# Side-chain swaps at the interface of a nanobody with a PPC domain-containing protein

The target is a PPC domain-containing protein from Caulobacteraceae.

Target sequence: MSAPLIQARRVRHPGASRFGRVLTAVGEHSRQALGFIQPGETIQGGVERLFLEMGATAGGFRLIGGRLAQAYYHVAGPRSDSARAVEYGAAIVIDGEALVVAASGSFGPSVDGKPLLHLHGALADAQGQGHGGHLNVERCIAGVGGVHVHLMAGSGFRQAADPETRFSTFFPVSELNDAPYEPH

Starting nanobody, numbered sequentially rather than by an antibody scheme: QVQLVESGGGLVQPGGSLRLSCAASGFTFDDHAFNWVRQPPGKGLEWVSAISGRFGSTYYADSVEGRFTIIRDNDKKMVYLQMTSLKTEDTAVYYCARVPKGRFFRLGEPPEPEGQGTQVTVSS

Structure prediction before any mutation:
């Protein structure tokens, strides 16, 4: 398992952030938008376009309505070995319309600096069966009527290796630099 | 009388190529996703590839990614599996299978075959 962190009320870490289990960064300004992913766009393409139109490189977003014409998702399950507590199972493809019940995600630079989206959500298929998990934003395609999105830019996130979870995860960063916000 | 008829199998040397065909009749072809599955000698069914109905999105097992290409032709009601760089472990009976309209399917889980299949043998 991961190496233990010293879990006190305050934890000192040489040369890095001095946080407990929760990392926080505060942006001075945020902007919100309501956007629209056109029928036939992938969720990734639509969300990236909308953040680009806002002039933003990071933020949060929610799918607040509409239908997918195709959906693709994974469900995390327990790992049977070694380095991680969970793993994703086989992908599930909905080859047909799926109603967006609720979905939320994050957008920000990955470990290699390229844009990365994560999205989790719940859908209902044409037979009324519920589906939910980690949505593959490249393989989910907006359906007739499109998909409405609420976006919040101005919060900083970037992906980095996380020794505790042994995944690369998003964590908050200051809008002015790459370090998490720390009050002095 | 739903029918899926597989053909195009044969004996080929390692590194060779084959194109499998699946002719569909007795149902509305255009809205269905299709899978290729295979059964190696003495083993159970193994999922190979899928193609979605609406957008033609393609999916592959890790073992065939980059070597196999699934193709659909809605006008001819055909599904193909173009196989290249064949290996001895690709030896199997290959089947196509359809996904019912508007349904979901789990990648990696082979659906039940509906046809007789076509034998592919890769041997020196």
């Amino acid at each position: 398992m991961s190496a233990p962190l010293i879990q006190a009320r305050r934890v000192r870490h040489p040369g890095a952030s001095r946080f407990g289990r929760v990392l926080t960064a505060v942006g001075e300004h945020s902007r919100q938008a309501l956007g629209f992913i056109q029928p036939g766009e992938t969720i990734q393409g639509g969300v990236e376009r909308l953040f680009l139109e806002m002039g933003a490189t990071a933020g949060g977003f929610r799918l607040i309505g509409g239908r997918l014409a195709q959906a693709y998702y994974h469900v995390a399950g327990p790992r049977s070995d070694s380095a991680r507590a969970v793993e994703y199972g086989a992908a599930i493809v909905i080859d047909g319309e799926a109603l967006v019940v609720a979905a939320s995600g994050s957008f920000g630079p990955s470990v290699d600096g390229k844009p990365l989206l994560h999205l989790h959500g719940a859908l209902a298929d044409a037979q009324g069966q519920g589906h939910g998990g980690h949505l593959n934003v490249e393989r989910c395609i907006a359906g007739v009527g499109g998909v409405h999105v609420h976006l919040m830019a101005g919060s900083g996130f970037r992906q980095a290796a996380d020794p505790e979870t042994r995944f690369s995860t998003f964590f908050p960063v200051s809008e002015l630099n790459d370090a998490p916000y720390e009050p002095h | 009388q739903v029918q899926l008829v597989e053909s195009g199998g044969g004996l080929v040397q390692p590194g060779g190529s084959l194109r499998l065909s699946c002719a569909a009749s007795g149902f509305t072809f255009d809205d269905h996703a299709f899978n290729w599955v295979r059964q190696p000698p003495g083993k159970g069914l193994e999922w190979v590839s899928a193609i979605s109905g609406r957008f033609g999105s393609t999916y592959y097992a890790d073992s065939v990614e980059g070597r196999f290409t699934i193709i659909r032709d809605n006008d001819k009601k055909m599904v193909y599996l173009q196989m290249t760089s064949l290996k001895t472990e690709d030896t199997a009976v290959y089947y196509c299978a359809r996904v019912p309209k508007g349904r979901f399917f789990r990648l990696g889980e082979p659906p039940e075959p509906e046809g007789q299949g076509t034998q592919v043998t890769v041997s020196s």

All structures and effects described here are model-based predictions, untested by experiment.

## CDR2 and CDR3 around target Gln70 and Asp95

The Phe55→Lys, Arg103→Lys mutant is predicted to be far less able to bind the target than the starting design, which serves as the first reference. In the reference, Phe55 of CDR2 lies against target Ala69, Gln70 and Ile141, and Arg103 of CDR3 shares a main-chain hydrogen bond with target Asp95. The mutant cannot be placed reliably on the target. A charged amine probably suits the largely nonpolar site of Phe55 poorly, but the swaps cannot be judged separately. Neither is kept.

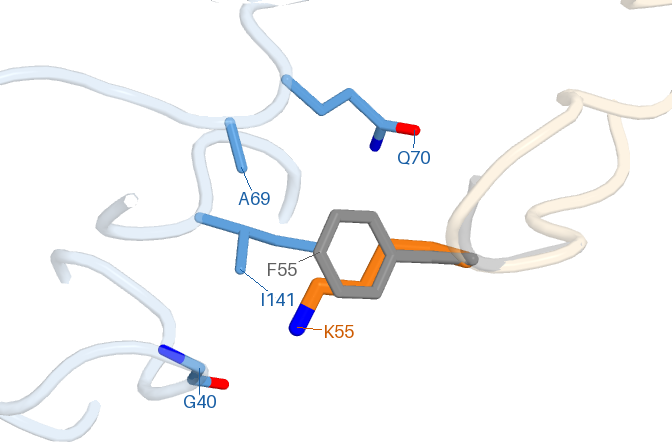
Phe55→Lys, with the mutant overlaid on the earlier pose, showing the old side chain in gray, the new in orange, and target Gly40, Ala69, Gln70 and Ile141 in blue. These views use one predicted model apiece and draw its polar contacts as dashes; only those that persist from model to model count as bonds in the text.

The modeled complex suggests that Ser52→Thr in CDR2 tightens binding relative to the reference. Threonine retains serine's hydrogen bond to target Gln70 and adds contact with target Asp95, so its extra methyl group may fill spare room. Binder Arg54 gains a backbone hydrogen bond to Asp95, and binder Arg103 meets target Gln127. The predicted gain comes despite lost hydrogen bonds from binder Ala33 and Arg103 to Asp95, and from binder Tyr59 to Gln70. This mutant becomes the reference.

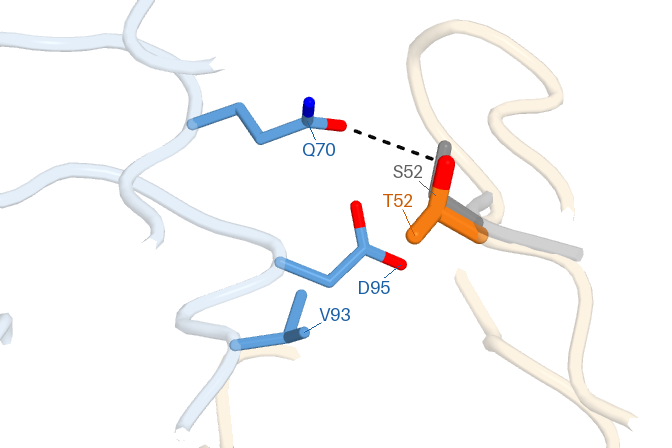
Ser52→Thr with target Gln70, Val93 and Asp95.

Under Thr52→Tyr and Phe105→Trp, predicted affinity falls sharply. In the reference, Thr52 sits against target Gln70 and Asp95, while Phe105 of CDR3 rests on target Val93 and pairs with its backbone. No dependable binding mode emerges for the mutant. Both swaps add bulk, making crowding a plausible cause, and both are discarded.

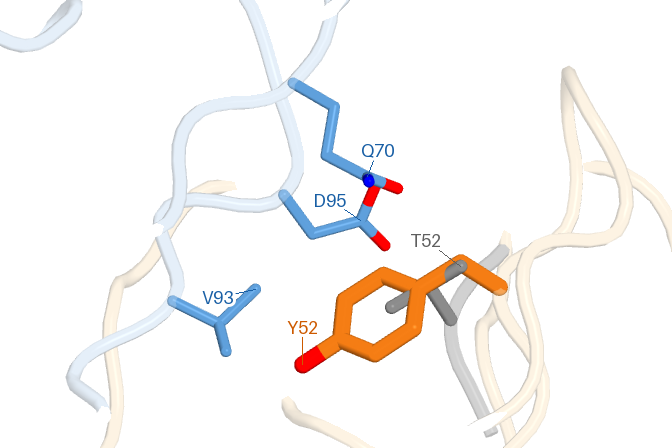
Thr52→Tyr with target Gln70, Val93 and Asp95.

The Gly53→Ser, Phe104→Ala mutant is expected to be far better able to bind the target. In CDR2, Ser53 keeps glycine's backbone hydrogen bond to target Asp95 and adds a side-chain bond, a hydroxyl being a good donor for a carboxylate. In CDR3, Phe104 spans target Ile92, Ile94, Gln129 and His131, whereas alanine reaches only Ile94. Binder Ala33 recovers its backbone bond to Asp95 as Arg54 loses its own, and binder Thr52 and Arg106 settle against target Gln70 and Ala90, respectively. The new hydroxyl, easier seating without the ring, or both may be responsible. The swaps enter the reference together.

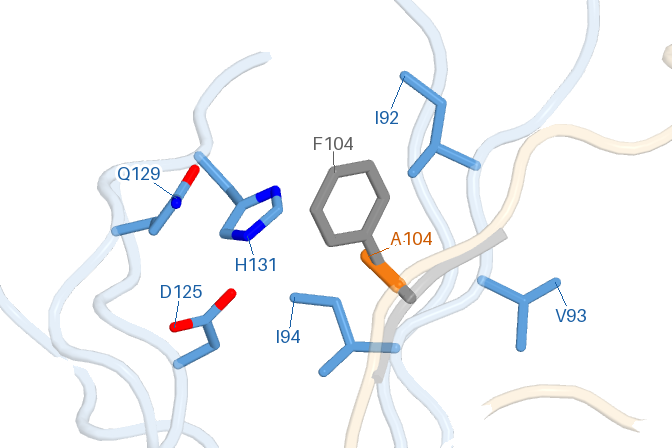
Phe104→Ala with target Ile92, Val93, Ile94, Asp125, Gln129 and His131.

## The rim near target Ala69 and Gly96

Modeling suggests that Phe55→Trp with Gly102→Val greatly loosens binding. Trp55 still meets target Ala69 and Ile141 but exchanges target Gln70 for Gly40. Gly102 of CDR3 only grazes target Ile94, Asp95, Gly96 and Gln127, and valine finds no lasting contact there. Binder Ala33 also loses its backbone bond to Asp95. The larger ring may fit poorly, or the branched valine may distort CDR3. The reference is unchanged.

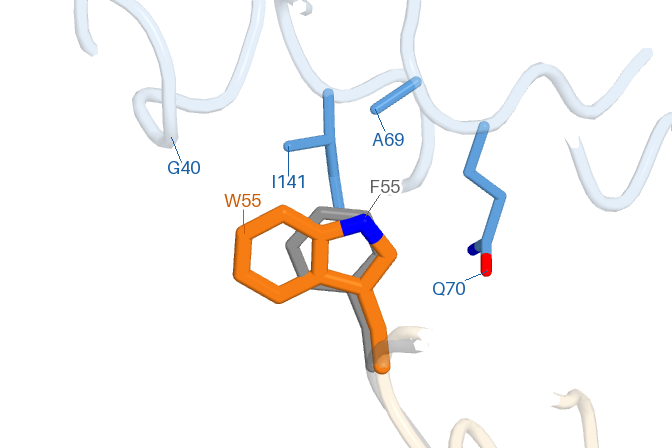
Phe55→Trp with target Gly40, Ala69, Gln70 and Ile141.

Under Asp30→Ser, computed affinity hardly moves. Neither side chain at this CDR1 position makes persistent contact with the target, which probably explains why removing the charge matters so little. Asp30 stays.

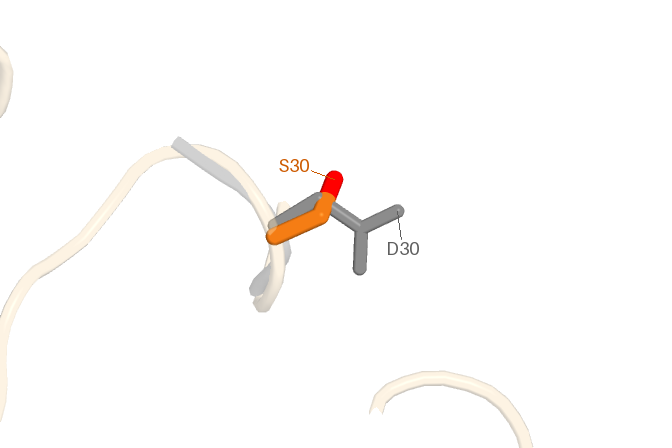
Asp30→Ser, with no target residue near enough to be drawn.

The Arg54→Gly, Phe105→Trp mutant is predicted to be less able to bind. Arg54 of CDR2 brushes target Ala69 and Asp95, and glycine retains only a faint contact with Asp95. Trp105 preserves phenylalanine's packing and backbone pairing with target Val93 and extends to Asp95. Meanwhile, binder Ala33 loses its hold on Asp95, and binder Thr52 its close fit against target Gln70. The indole may displace Ala33, or glycine may make CDR2 too flexible. Neither swap is retained.

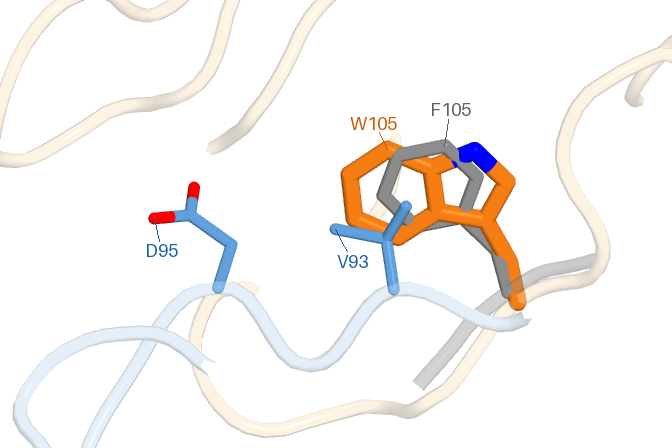
Phe105→Trp with target Val93 and Asp95.

The modeled complex suggests that Gly102→Arg alone loosens binding. Arginine lies against target Gly96, where glycine only skims that loop and its surroundings, so the contacts do not explain the decline. Glycine allows backbone angles that are costly for other residues, and a need for these in CDR3 would also fit the Val102 mutant. Gly102 remains.

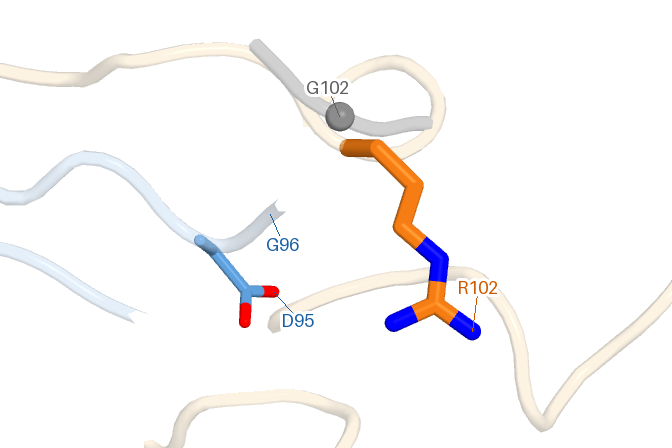
Gly102→Arg with target Asp95 and Gly96.

With Phe55→Val, predicted affinity moves downward. The phenyl ring covers target Ala69, Gln70 and Ile141, whereas valine has no stable partner, and binder Thr52 also loses its packing against Gln70. Hydrophobicity alone seems insufficient without the reach to cover this patch. A preference for phenylalanine's size and shape would also fit the Lys55 and Trp55 mutants. The reference keeps Phe55.

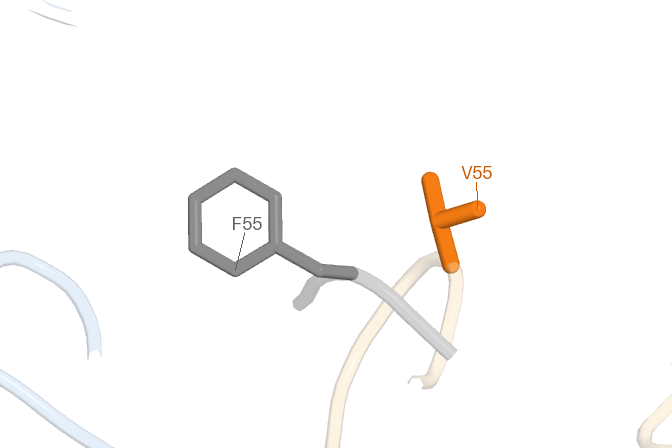
Phe55→Val, with the old binder overlaid on the new pose and no target residue near enough to be drawn.

## The target's Tyr72 face and Asp95 loop

The Arg103→Gly, Leu107→Phe mutant is expected to be far less able to bind. Gly103 gives up arginine's contact with target Gln127 and forms a main-chain hydrogen bond with target Asp95. Further along CDR3, Phe107 meets the same target residues as leucine, namely Tyr72, Ala91 and Val93, and keeps the backbone bond to Ala91. These modest changes do not account for so large a loss, although a more flexible loop or an awkwardly fitting ring could contribute. Both swaps are dropped.

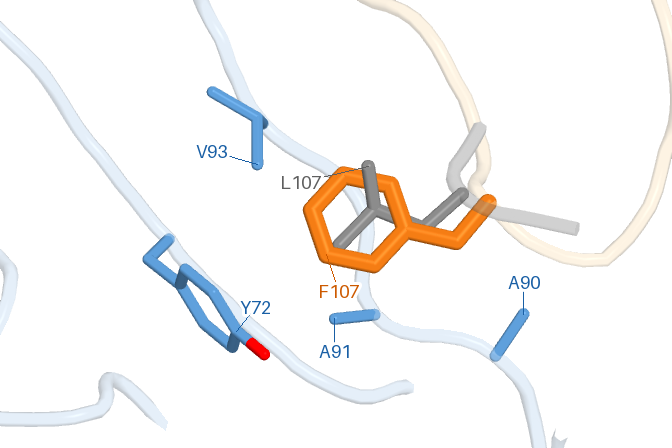
Leu107→Phe with target Tyr72, Ala90, Ala91 and Val93.

Modeling suggests that Ser53→Asp loosens binding relative to the reference. The backbone hydrogen bond to target Asp95 survives, but the side-chain bond disappears, and a carboxylate now sits near another carboxylate. Binder Gly102 gains a main-chain bond to Asp95, while binder Ala33 lets go of that residue and Thr52 loses its hydrogen bond to target Gln70. Loss of a well-placed donor is a likely cause, perhaps compounded by charge repulsion. Ser53 is retained.

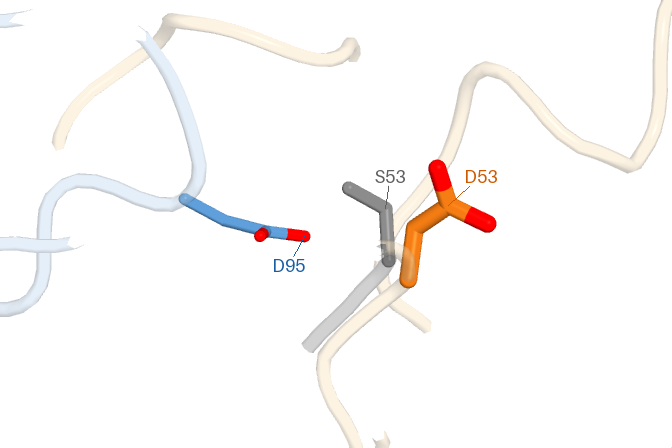
Ser53→Asp with target Asp95.

Under Tyr59→Asp, computed affinity moves upward. At the end of CDR2, tyrosine leans on target Tyr72, Val93 and Arg139. Aspartate gives up Val93 but stays against Tyr72, hydrogen-bonds to it and forms a salt bridge with Arg139. The backbone of binder Thr58 also bonds to Arg139, and binder Thr52 and Ser57 gain contact with Tyr72 as Leu107 loses it. A short acidic side chain appears to complement the target's phenol and guanidinium groups better than a ring does. This mutant becomes the reference.

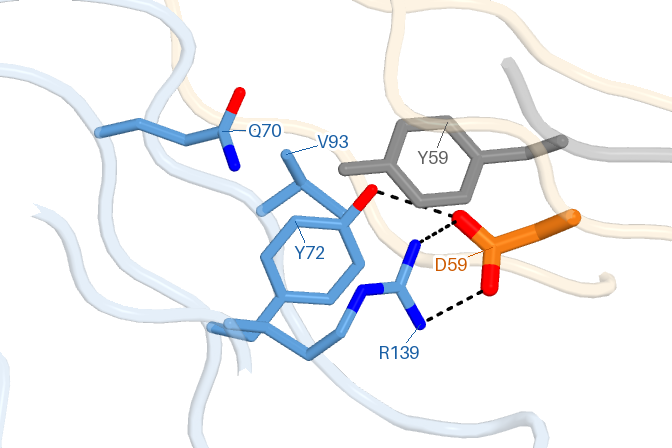
Tyr59→Asp with target Gln70, Tyr72, Val93 and Arg139.

The Arg106→Met, Leu107→Ser mutant is predicted to be less able to bind. Met106 keeps arginine's contact with target Ile92 and adds target Ala90. Ser107 preserves the main-chain hydrogen bond with target Ala91 but loses leucine's packing against Ala91 and Val93. Uncovering that nonpolar surface is a plausible cost, though this mutant alone cannot separate the two CDR3 swaps. Neither is carried forward.

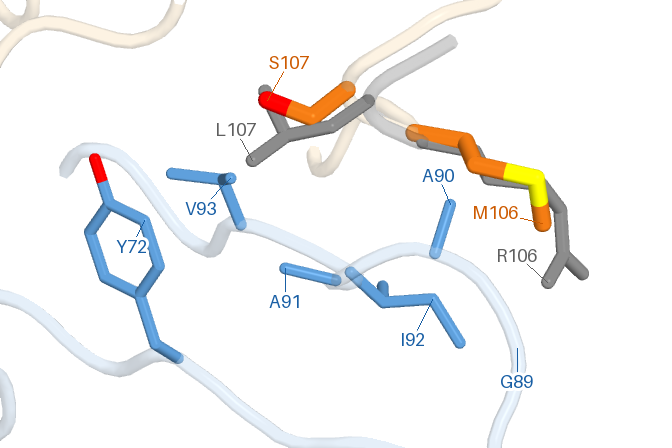
Leu107→Ser and Arg106→Met with target Tyr72, Gly89, Ala90, Ala91, Ile92 and Val93.

The modeled complex suggests that Ser53→Tyr weakens binding. Tyrosine keeps the backbone bond to target Asp95 but rests against that residue without serine's side-chain hydrogen bond. As with Asp53, binder Gly102 gains a backbone bond to Asp95 while Ala33 loses its own. Binder Thr52 also loses packing against target Gln70 and Tyr72. Both replacements of serine point to a need for a small donor close to the backbone, and Ser53 stays.

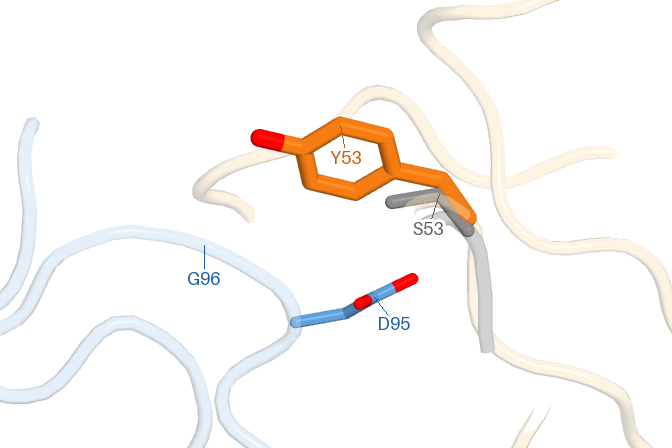
Ser53→Tyr with target Asp95 and Gly96.

## The target strands bearing Gln70 and Ile92

Under Thr52→Leu, predicted affinity is essentially unchanged. Leucine forfeits the hydrogen bond to target Gln70, remains against Gln70 and Tyr72, and reaches target Val93 and Asp95. Binder Ser57 and Ala104 lose contact with target Tyr72 and Ile94, respectively. Broader packing may offset these losses, consistent with a site that rewards more bulk than serine offers but may not accommodate tyrosine. The reference keeps Thr52.

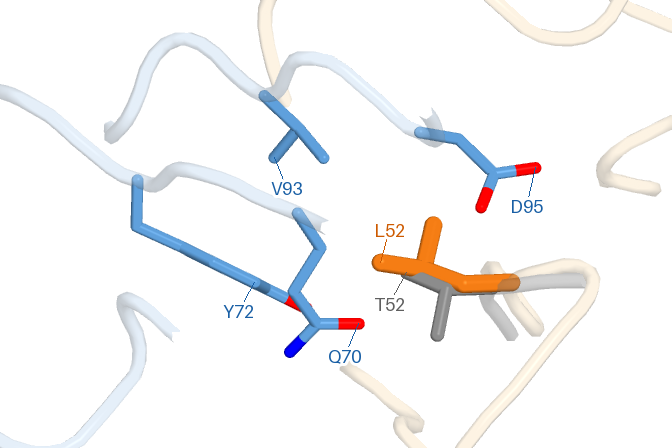
Thr52→Leu with target Gln70, Tyr72, Val93 and Asp95.

The single Arg106→Met mutant is expected to be about as able to bind as the reference. Either side chain lies along target Ile92, suggesting that the aliphatic stretch matters more than the charge. This result also implicates Leu107→Ser as the main liability when the two swaps are combined. Arg106 is retained.

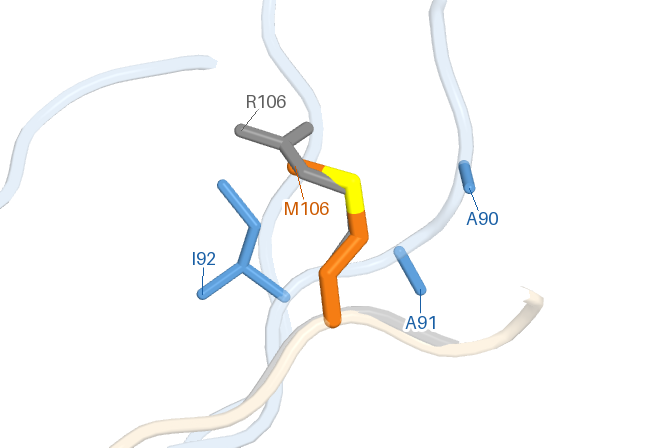
Arg106→Met with target Ala90, Ala91 and Ile92.

Modeling suggests that Ser57→Trp with Ala104→Leu greatly loosens binding. In CDR2, Ser57 hydrogen-bonds to target Gln70 and touches Tyr72, whereas tryptophan lies against target Arg139 and Ile141. Leu104 trades alanine's contact with target Ile94 for Ile92 and His131, which Phe104 also reaches. Binder Thr52 and Asp59 lose packing against target Gln70 and Tyr72, respectively. Bulk at either swapped position may prevent close seating, and neither swap is kept.

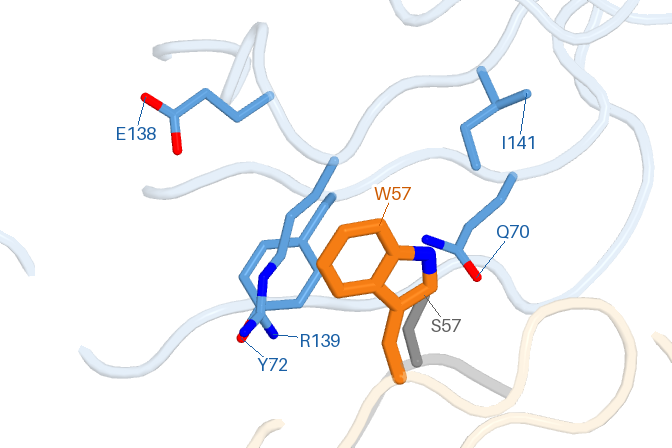
Ser57→Trp with target Gln70, Tyr72, Glu138, Arg139 and Ile141.

## The whole interface

The best design overall carries Ser52→Thr, Gly53→Ser, Tyr59→Asp and Phe104→Ala, and is predicted to bind far better than the starting nanobody.

Final sequence: QVQLVESGGGLVQPGGSLRLSCAASGFTFDDHAFNWVRQPPGKGLEWVSAITSRFGSTDYADSVEGRFTIIRDNDKKMVYLQMTSLKTEDTAVYYCARVPKGRAFRLGEPPEPEGQGTQVTVSS

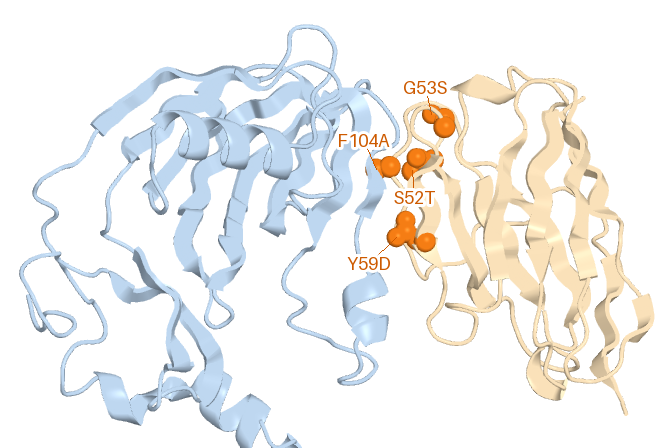
The final complex, with the target in pale blue, the binder in pale orange and side chains that differ from the start as orange spheres.

In CDR2, the predictions favor compact side chains matched to the target's polar groups. Binder Ser53 donates a hydrogen bond to target Asp95, which Ala33 of CDR1 also holds. Binder Thr52 and Ser57 bond to target Gln70, although leucine serves about equally at 52, and an aspartate at 59 engages target Tyr72 and Arg139. Beside this network, binder Phe55 supplies a ring to cover target Ala69, Gln70 and Ile141.

In CDR3, the favored design pairs the backbones of Phe105 and Leu107 with target Val93 and Ala91, with leucine covering the nonpolar surface there. Binder position 106 accepts arginine or methionine against target Ile92, and position 102 prefers glycine. Alanine appears suitable at 104, though the evidence comes only from paired swaps.

The predictions argue against an acidic or bulky residue at binder position 53, a short one at 55, arginine at 102 and a small polar one at 107. Less certainly, because each comes with another swap, they disfavor tyrosine at 52, tryptophan at 55, 57 or 105, phenylalanine at 107 and replacement of Arg103.